How does a small protein hold on to a surface that is both acidic and oily? At this site on a DNA-binding protein from the Terrabacteria group, carboxylates lie beside aromatic and aliphatic side chains, and a partner must accommodate both. Our binder is a helical miniprotein of 77 residues. All the structures and binding effects we will discuss are computational predictions, with nothing measured.

The target sequence is: MGAREFTRGRRVVARLAHGGDLLEEIAAVAEEHGMRTAELRAIGALQAARLAFYDQSAHEYGEFAVDAPVELIGLLGNVSLKDGAIFVHAHATLAGHDGACVAGHVAPGCVVFAGELVLQELVGEPLEREFDEVTGLALWRDL

The binder starts as: GETPQEVFDREALRTLRQQAKRRDYTLSDAEIEEAMDEIREAAEEKVPGGPEKASMFETRMEAADLARQILRALLKQ

Co-folded model of the target and the binder:
Amino acid sequence: MGAREFTRGRRVVARLAHGGDLLEEIAAVAEEHGMRTAELRAIGALQAARLAFYDQSAHEYGEFAVDAPVELIGLLGNVSLKDGAIFVHAHATLAGHDGACVAGHVAPGCVVFAGELVLQELVGEPLEREFDEVTGLALWRDL
Amino acid sequence: GETPQEVFDREALRTLRQQAKRRDYTLSDAEIEEAMDEIREAAEEKVPGGPEKASMFETRMEAADLARQILRALLKQ
């Protein structure tokens, strides 16, 4: 295992479209700015959410839904390449009306009410994901 | 419930429309049909016989990923 140095590139701030899909909105911003490797953060509110979790022994994803408005307390993630295309990997912490939190891997189907995104470009040889037999996950190649 | 192919198609179509709307582009019915055919074909090349026993999450991620790629290619022409 190793690490790779990048230099700091452009920083983009964007409002995520109301009614849009959280992952698709982030991917679109990354694509529009040609960011193939970046760190991302966001806060806001969602009208609905879909989160995944990975069963480490079964090498399978499960998924659960939050079919109610939630606060997007935090979104942490990155942009890299998978099969030569921009791929968004993000985890979210969400809070409901009573302040109870759920968290997980962001899946398609998170509907944005309001979202404030920051992308920080990492300049260097792009990070590319490939299948890792030990974990069953698509991880950064050569790291 | 939905079959894996129905889940794939629904997610791909949703992604196509959302990405086009973000670009202020209106997809014609013909363009949607062409894009959907290309998306399904691309998925078949990766996993012959169509969507495998992937989780709902993986199926939806793949569909969205391919839809975004195909739309981007379509609009560059």

The binder's first helix lies along the target's D21 to E32. Its third helix crosses the target's Y61, F87 and P108, and its second offers K46 to the target's D83. We compare each variant with the parent, meaning the best design so far.

We begin with Q to H at position 19, F to R at position 57 and R to M at position 60. Binder Q19 hydrogen-bonds to target E24, binder F57 rests against target A52, Y61, H105 and A107, and binder R60 engages target E63 and P108. The variant's predicted grip loosens drastically. No reliable bound arrangement emerges, and we cannot single out an edit to blame.

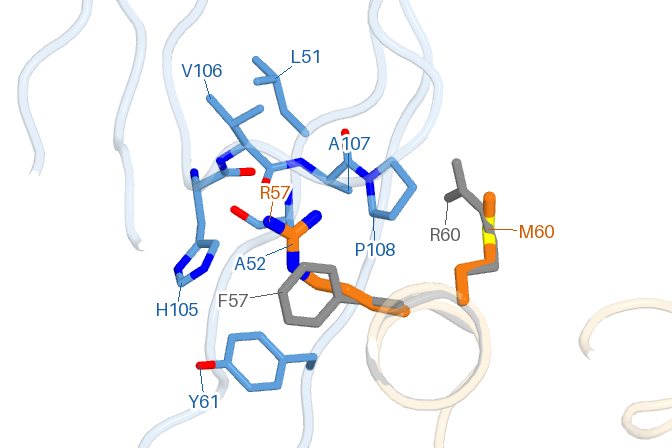
F to R at position 57 and R to M at position 60, overlaid on the parent's pose near target Y61, H105 and P108, with old side chains gray, new ones orange and target residues blue. These views use one predicted model apiece and draw its polar contacts as dashes; the discussion ignores those that don't recur across predictions.

Now take E to A at position 58, where the third helix's glutamate leans on target Y61. Relative to the parent, this edit is predicted to disfavor complex formation. Alanine makes no lasting contact, and binder S55 also leaves Y61. The longer side chain probably helps cover that ring.

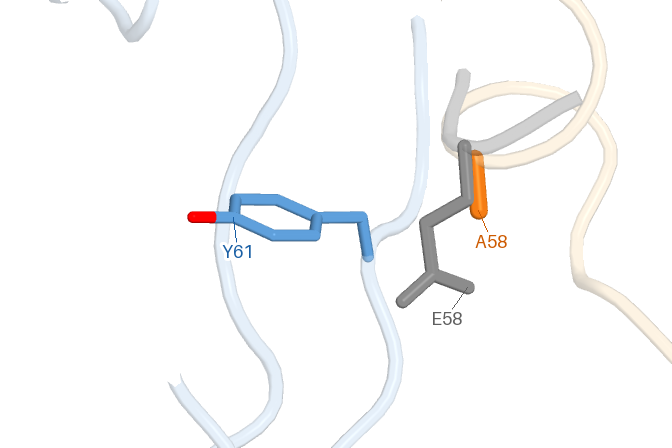
E to A at position 58, beside target Y61.

Further along that helix comes D to I at position 65. The aspartate has no persistent partner on the target. With isoleucine introduced, the predicted affinity rises, and this variant becomes the parent. I65 settles against target F87, suggesting that a branched hydrocarbon suits this aromatic patch better than a carboxylate, which is costly to strip of water.

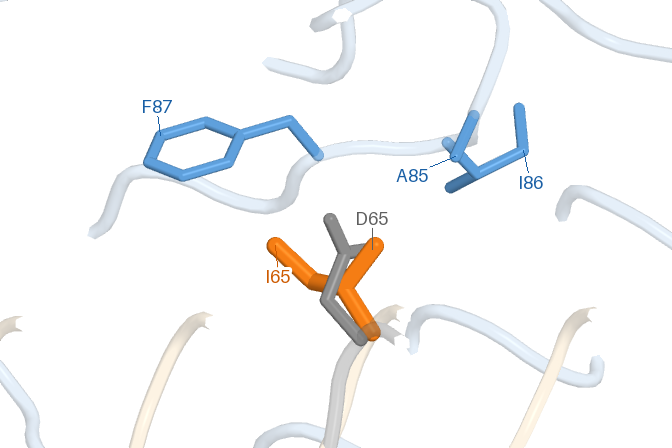
D to I at position 65, with target A85, I86 and F87.

On the first helix we try T to K at position 15, where threonine sits against target E24. With this edit, modelled binding weakens sharply. The complex has no dependable pose. Lysine looks like a natural partner for glutamate, but there may be too little room for it here.

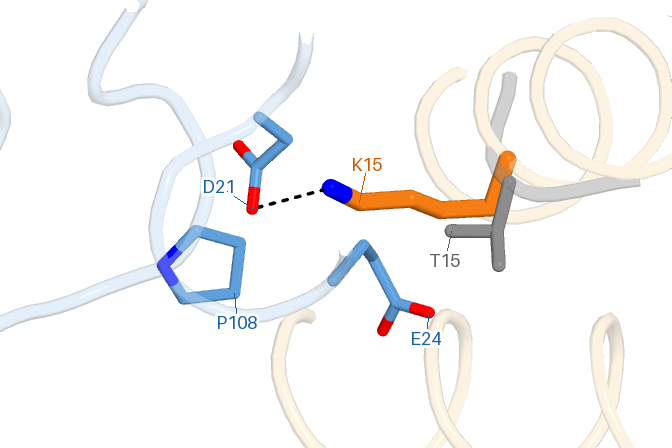
T to K at position 15, with target D21, E24 and P108.

Consider R to L at position 60. This arginine forms a salt bridge with target E63, hydrogen-bonds to the backbone of target P108 and lies against its ring. The edit leaves the predicted hold far looser than the parent's. Leucine still touches P108, but the polar interactions vanish, so the charged, hydrogen-bonding tip appears to be what matters.

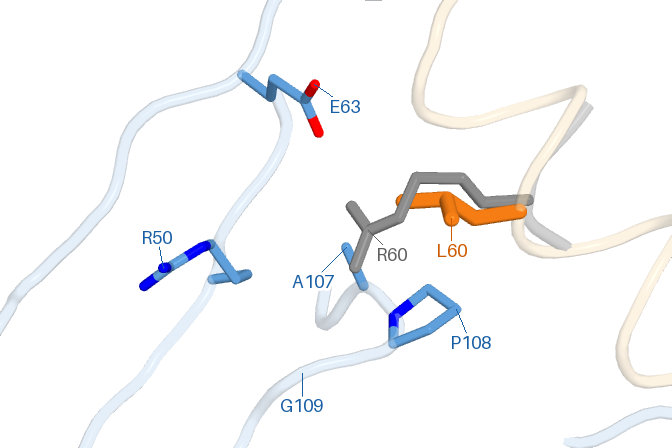
R to L at position 60, with target E63, A107 and P108.

Next we combine Q to R at position 18, R to L at position 22 and G to W at position 49. Binder Q18 meets target G20 and D21, binder R22 bridges to target E25 and E32 across A28, and the loop glycine grazes target F131. For this binder, the combination is predicted to hinder binding severely. No trustworthy pose results. Losing R22's charge is a plausible cause, though either added bulky side chain could contribute.

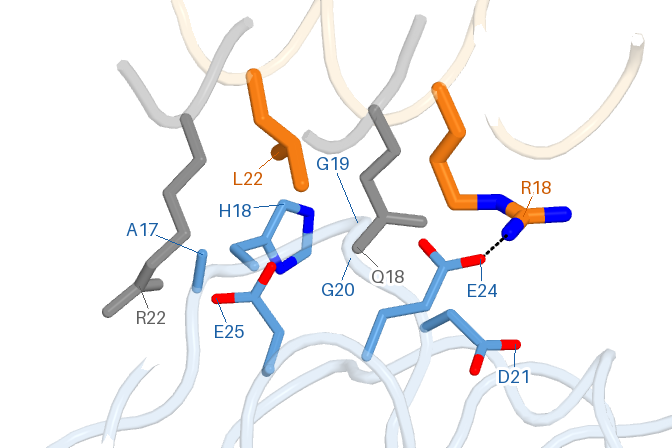
Q to R at position 18 and R to L at position 22, near target G20, D21 and E25.

Another variant has E to R at position 11, R to K at position 22 and Q to E at position 69. Binder E11 touches target P108, binder R22 has its salt bridges, and binder Q69 touches target A85. The computed grip loosens greatly. Without a credible pose, we can only note that keeping a positive charge at position 22 does not suffice in this company.

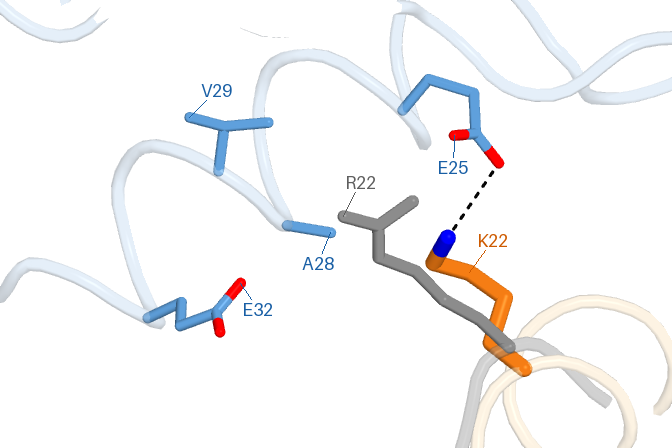
R to K at position 22, with target E25, A28 and E32.

On the third helix we make E to K at position 58, E to R at position 62 and A to S at position 64. Binder E58 covers target Y61, binder E62 has no stable contact, and binder A64 brushes target E24. Against the parent, these edits seem, in the model, to disfavor the complex. K58 retains Y61, R62 finds no partner, and S64 hydrogen-bonds to E24. The binder's loop gains polar contacts, including E52 with target K82, while binder S55 leaves Y61. These shifts do not clearly explain the decline.

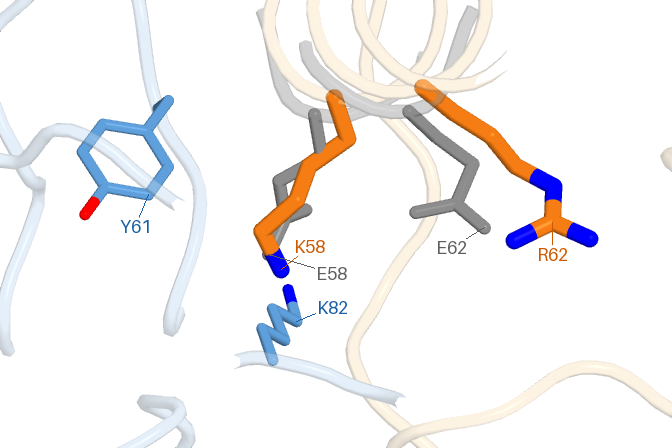
E to K at position 58 and E to R at position 62, with target Y61 and K82.

Now we take R to L at position 22, E to K at position 58, R to S at position 60 and A to P at position 64. The old residues meet the target at E25 and E32, at Y61, at E63 and P108, and lightly at E24, respectively. Predicted affinity falls steeply. The model cannot place the binder with confidence. Removing both arginines and putting proline inside a helix offers several possible causes.

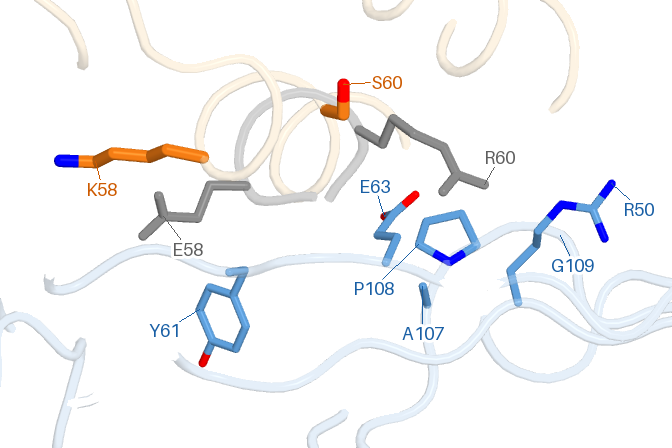
R to S at position 60 and E to K at position 58, overlaid on the parent's pose near target Y61, E63 and P108.

Then come E to H at position 11, A to R at position 64 and R to N at position 72. The glutamate contacts target P108, while the alanine and arginine just reach target E24 and E31, respectively. With these edits, computed binding weakens dramatically. The pose is uncertain. Arginine might be hard to accommodate at position 64, but nothing isolates it.

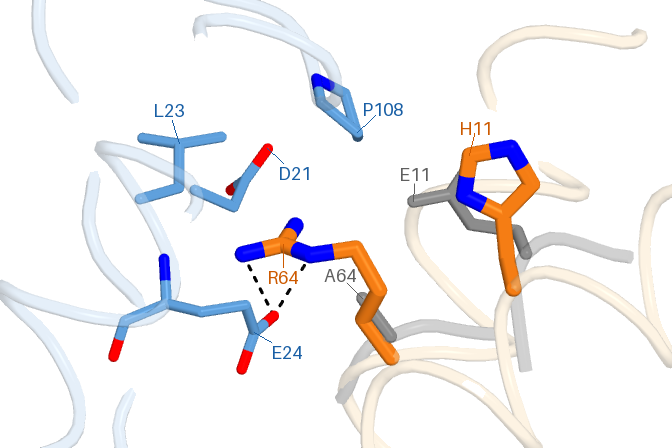
A to R at position 64 and E to H at position 11, near target L23, E24 and P108.

In the loop before the third helix we try P to S at position 51, which has no regular contact with the target. This leaves the predicted hold about as it was, and we keep the parent. Serine makes no contact either, and the loop apparently manages without proline's rigidity.

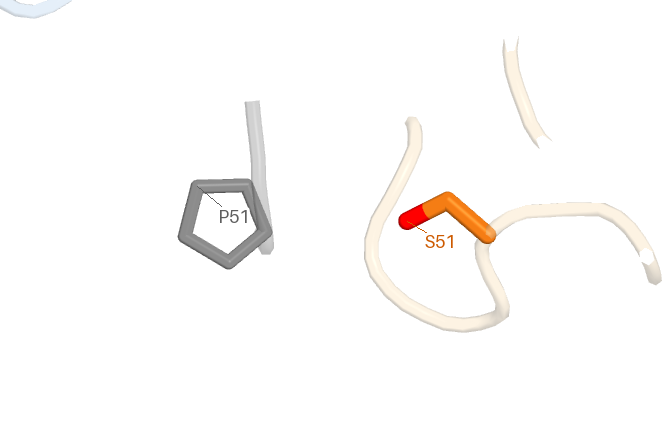
P to S at position 51, with the old binder overlaid on the new pose and no target residue near enough to draw.

Our next set is E to D at position 52, E to D at position 58, R to K at position 60 and R to Y at position 68. Binder E52 is free of the target, while binder E58 and R60 have the partners we have seen. Binder R68 pairs with target E24, touches A27 and E31, and hydrogen-bonds to I86's backbone. The set is expected to hinder binding heavily. No convincing complex forms. Most of these edits preserve charge, so reach and shape may matter, though losing R68 could be enough.

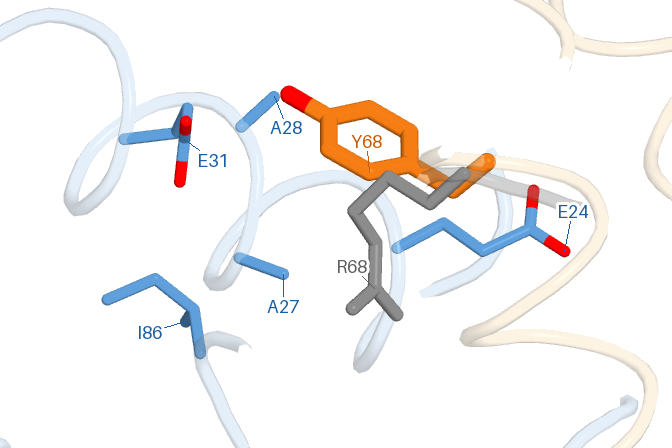
R to Y at position 68, with target E24, A27, E31 and I86.

Take K to N at position 46, G to R at position 50 and F to H at position 57. The lysine pairs with target D83, the glycine has no partner, and the phenylalanine contacts target A52, Y61, E63, H105 and A107. The modelled grip loosens. H57 hydrogen-bonds to target H105 but loses A52, and neither N46 nor R50 engages the target. The missing salt bridge or the smaller ring could be responsible.

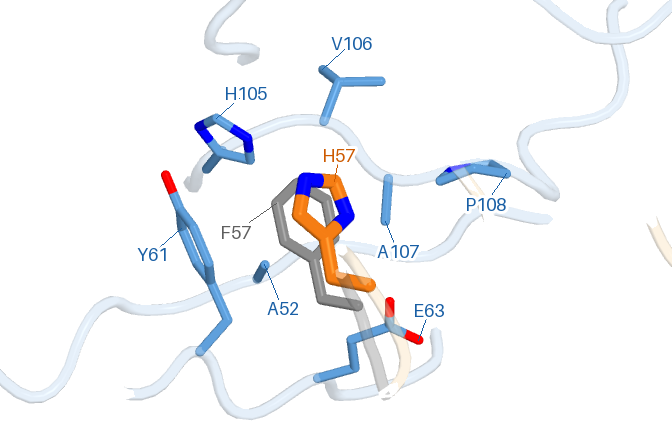
F to H at position 57, with target A52, Y61 and H105.

Now we make E to Q at position 11, S to D at position 55, M to D at position 56 and F to Y at position 57. The old residues respectively touch target P108, lean on Y61, skim E63 and occupy the pocket beside H105. Relative to the parent, the edits are predicted to favor complex formation, and all four carry forward. Y57 keeps the ring's contacts, reaches target P108 and adds hydrogen bonds with H105 and, through backbone, E63. D55 hydrogen-bonds to target Y61's backbone, while Q11 and D56 make only glancing contact. Adding hydrogen bonds while preserving aromatic packing plausibly helps, but the credit belongs to the group.

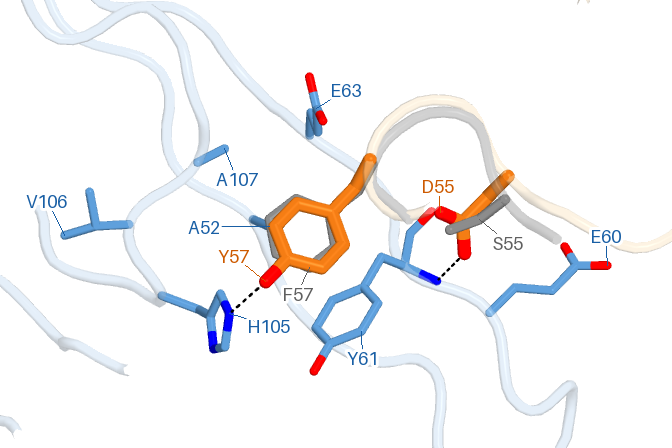
F to Y at position 57 and S to D at position 55, with target Y61, E63 and H105.

From here we try R to A at position 14, Y to L at position 57 and A to M at position 64. The arginine grazes target V111, the tyrosine fills its pocket, and the alanine brushes target E24. Predicted affinity holds roughly steady, so the parent stays. A14 touches nothing and L57 retains only target Y61 and A107, but M64 lies against target E24 and P108. Gains there may offset losses in the pocket.

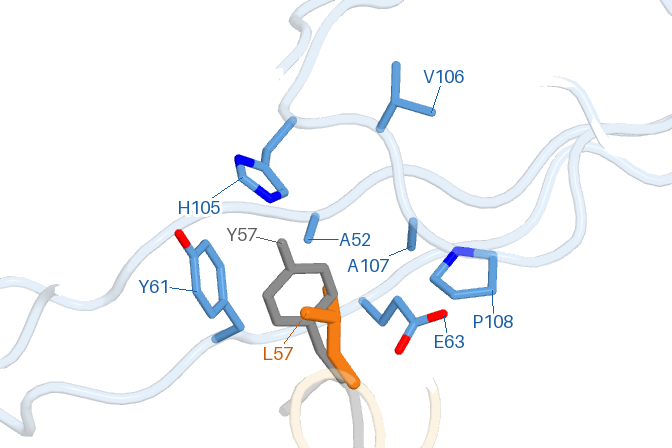
Y to L at position 57, with target Y61, H105 and A107.

On the second helix comes D to R at position 37, which has no sustained target contact. With this edit, modelled binding is essentially unchanged, and we retain the parent. Arginine also finds no partner, so reversing a charge away from the interface seems to matter little.

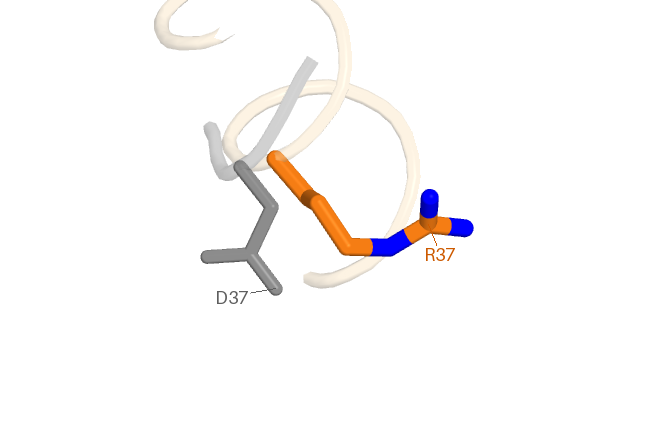
D to R at position 37, with no target residue close enough to show.

We next combine R to P at position 14, R to K at position 22, D to E at position 56 and Q to N at position 69. Binder R14 and D56 lightly touch target V111 and E63, binder R22 spans target E25 and E32, and binder Q69 meets target A85. The edits leave the expected hold much looser. K22 keeps E25 but loses E32, N69 hardly reaches A85, E56 still skims E63, and P14 makes no contact. Both the lost salt bridge and a helical proline are suspects.

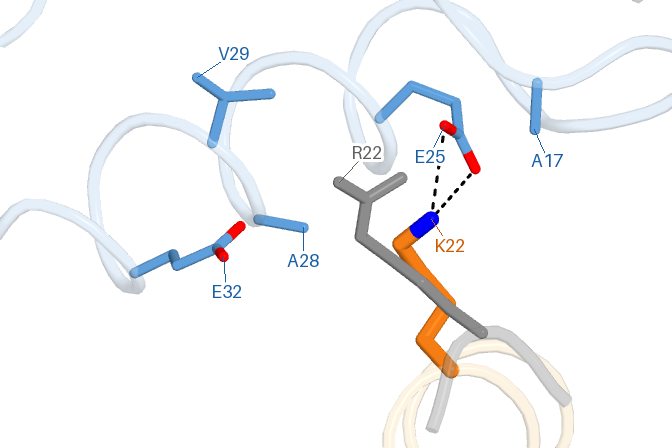
R to K at position 22, with target E25, A28 and E32.

What about R to P at position 14 alone, replacing that faint contact with target V111? For this binder, the edit is predicted to hinder binding, though less than the preceding combination. Proline touches nothing, binder Q18 gains contacts with target G20 and D21, and binder Y57 loses target A52. Since alanine here was tolerated within a group, disturbance of the helix is a likelier cause than loss of arginine.

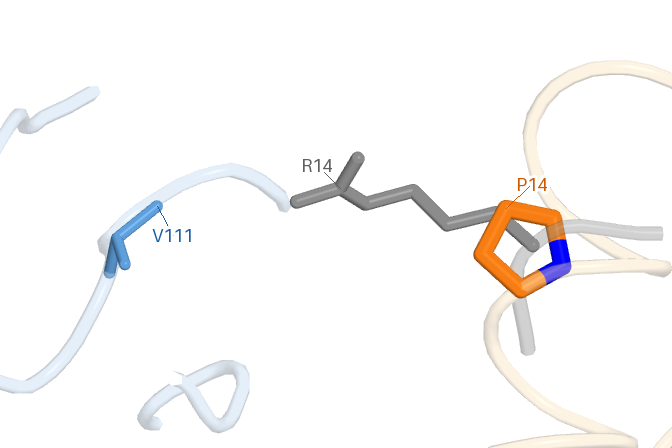
R to P at position 14, beside target V111.

On the third helix we make T to I at position 59, Q to P at position 69 and K to A at position 76. Only the glutamine contacts the target, at A85. The predicted grip tightens, and this variant becomes the parent. None of the new residues holds a target contact. Binder T15 gains a hydrogen bond to target E24, while binder R68 loses its links to target E31 and I86. The helix may sit differently, but the contacts do not explain the gain.

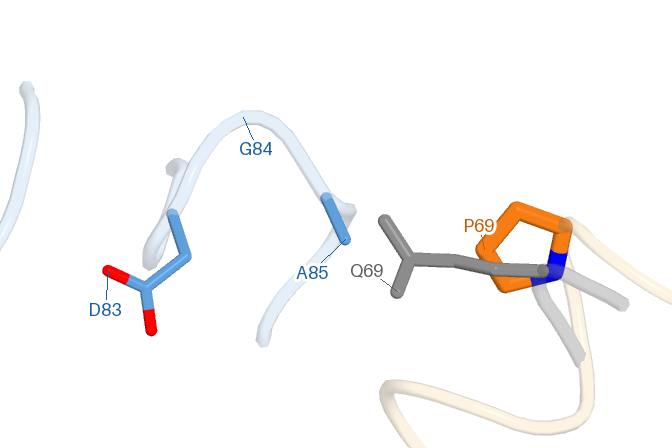
Q to P at position 69, near target D83, G84 and A85.

That variant is our best overall, predicted to bind far better than the starting design. It carries Q11, D55, D56, Y57, I59, I65, P69 and A76.

Its sequence is: GETPQEVFDRQALRTLRQQAKRRDYTLSDAEIEEAMDEIREAAEEKVPGGPEKADDYEIRMEAAILARPILRALLAQ

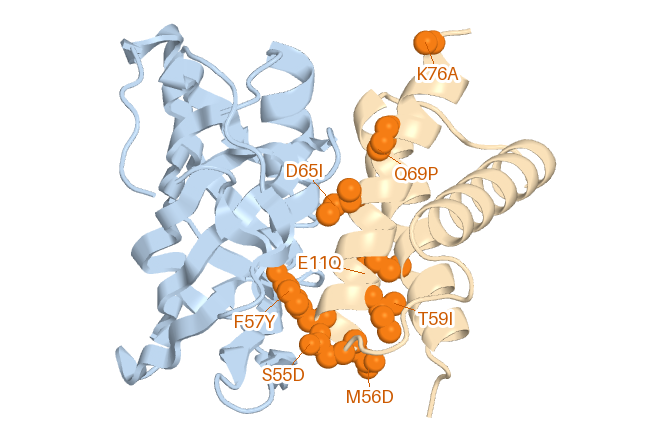
The final complex, with the target pale blue, the binder pale orange and side chains that differ from the start as orange spheres.

So what does this target want? The predictions favor precisely placed charges around a nonpolar center. The clearest evidence supports arginine at binder position 60 for target E63 and P108, a hydrophobic side chain at 65 for target F87, and something longer than alanine at 58 for target Y61. Tyrosine at 57 and aspartate at 55 are favored as part of a group, although leucine at 57 is tolerated in a variant with methionine at 64.

The modelled interface also rests on binder M61 against target L23, F87 and P108, on binder T15, Q19 and R68 around target E24, on binder R22 between target E25 and E32, and on binder K46 at target D83. Apart from T15, these are not tested singly.

The predictions argue against lysine at binder position 15, proline at 14 and removing the arginine at 60. Above all, they give no reason to add positive charge merely because the site is acidic: a charge appears useful where it fits and can reach a partner.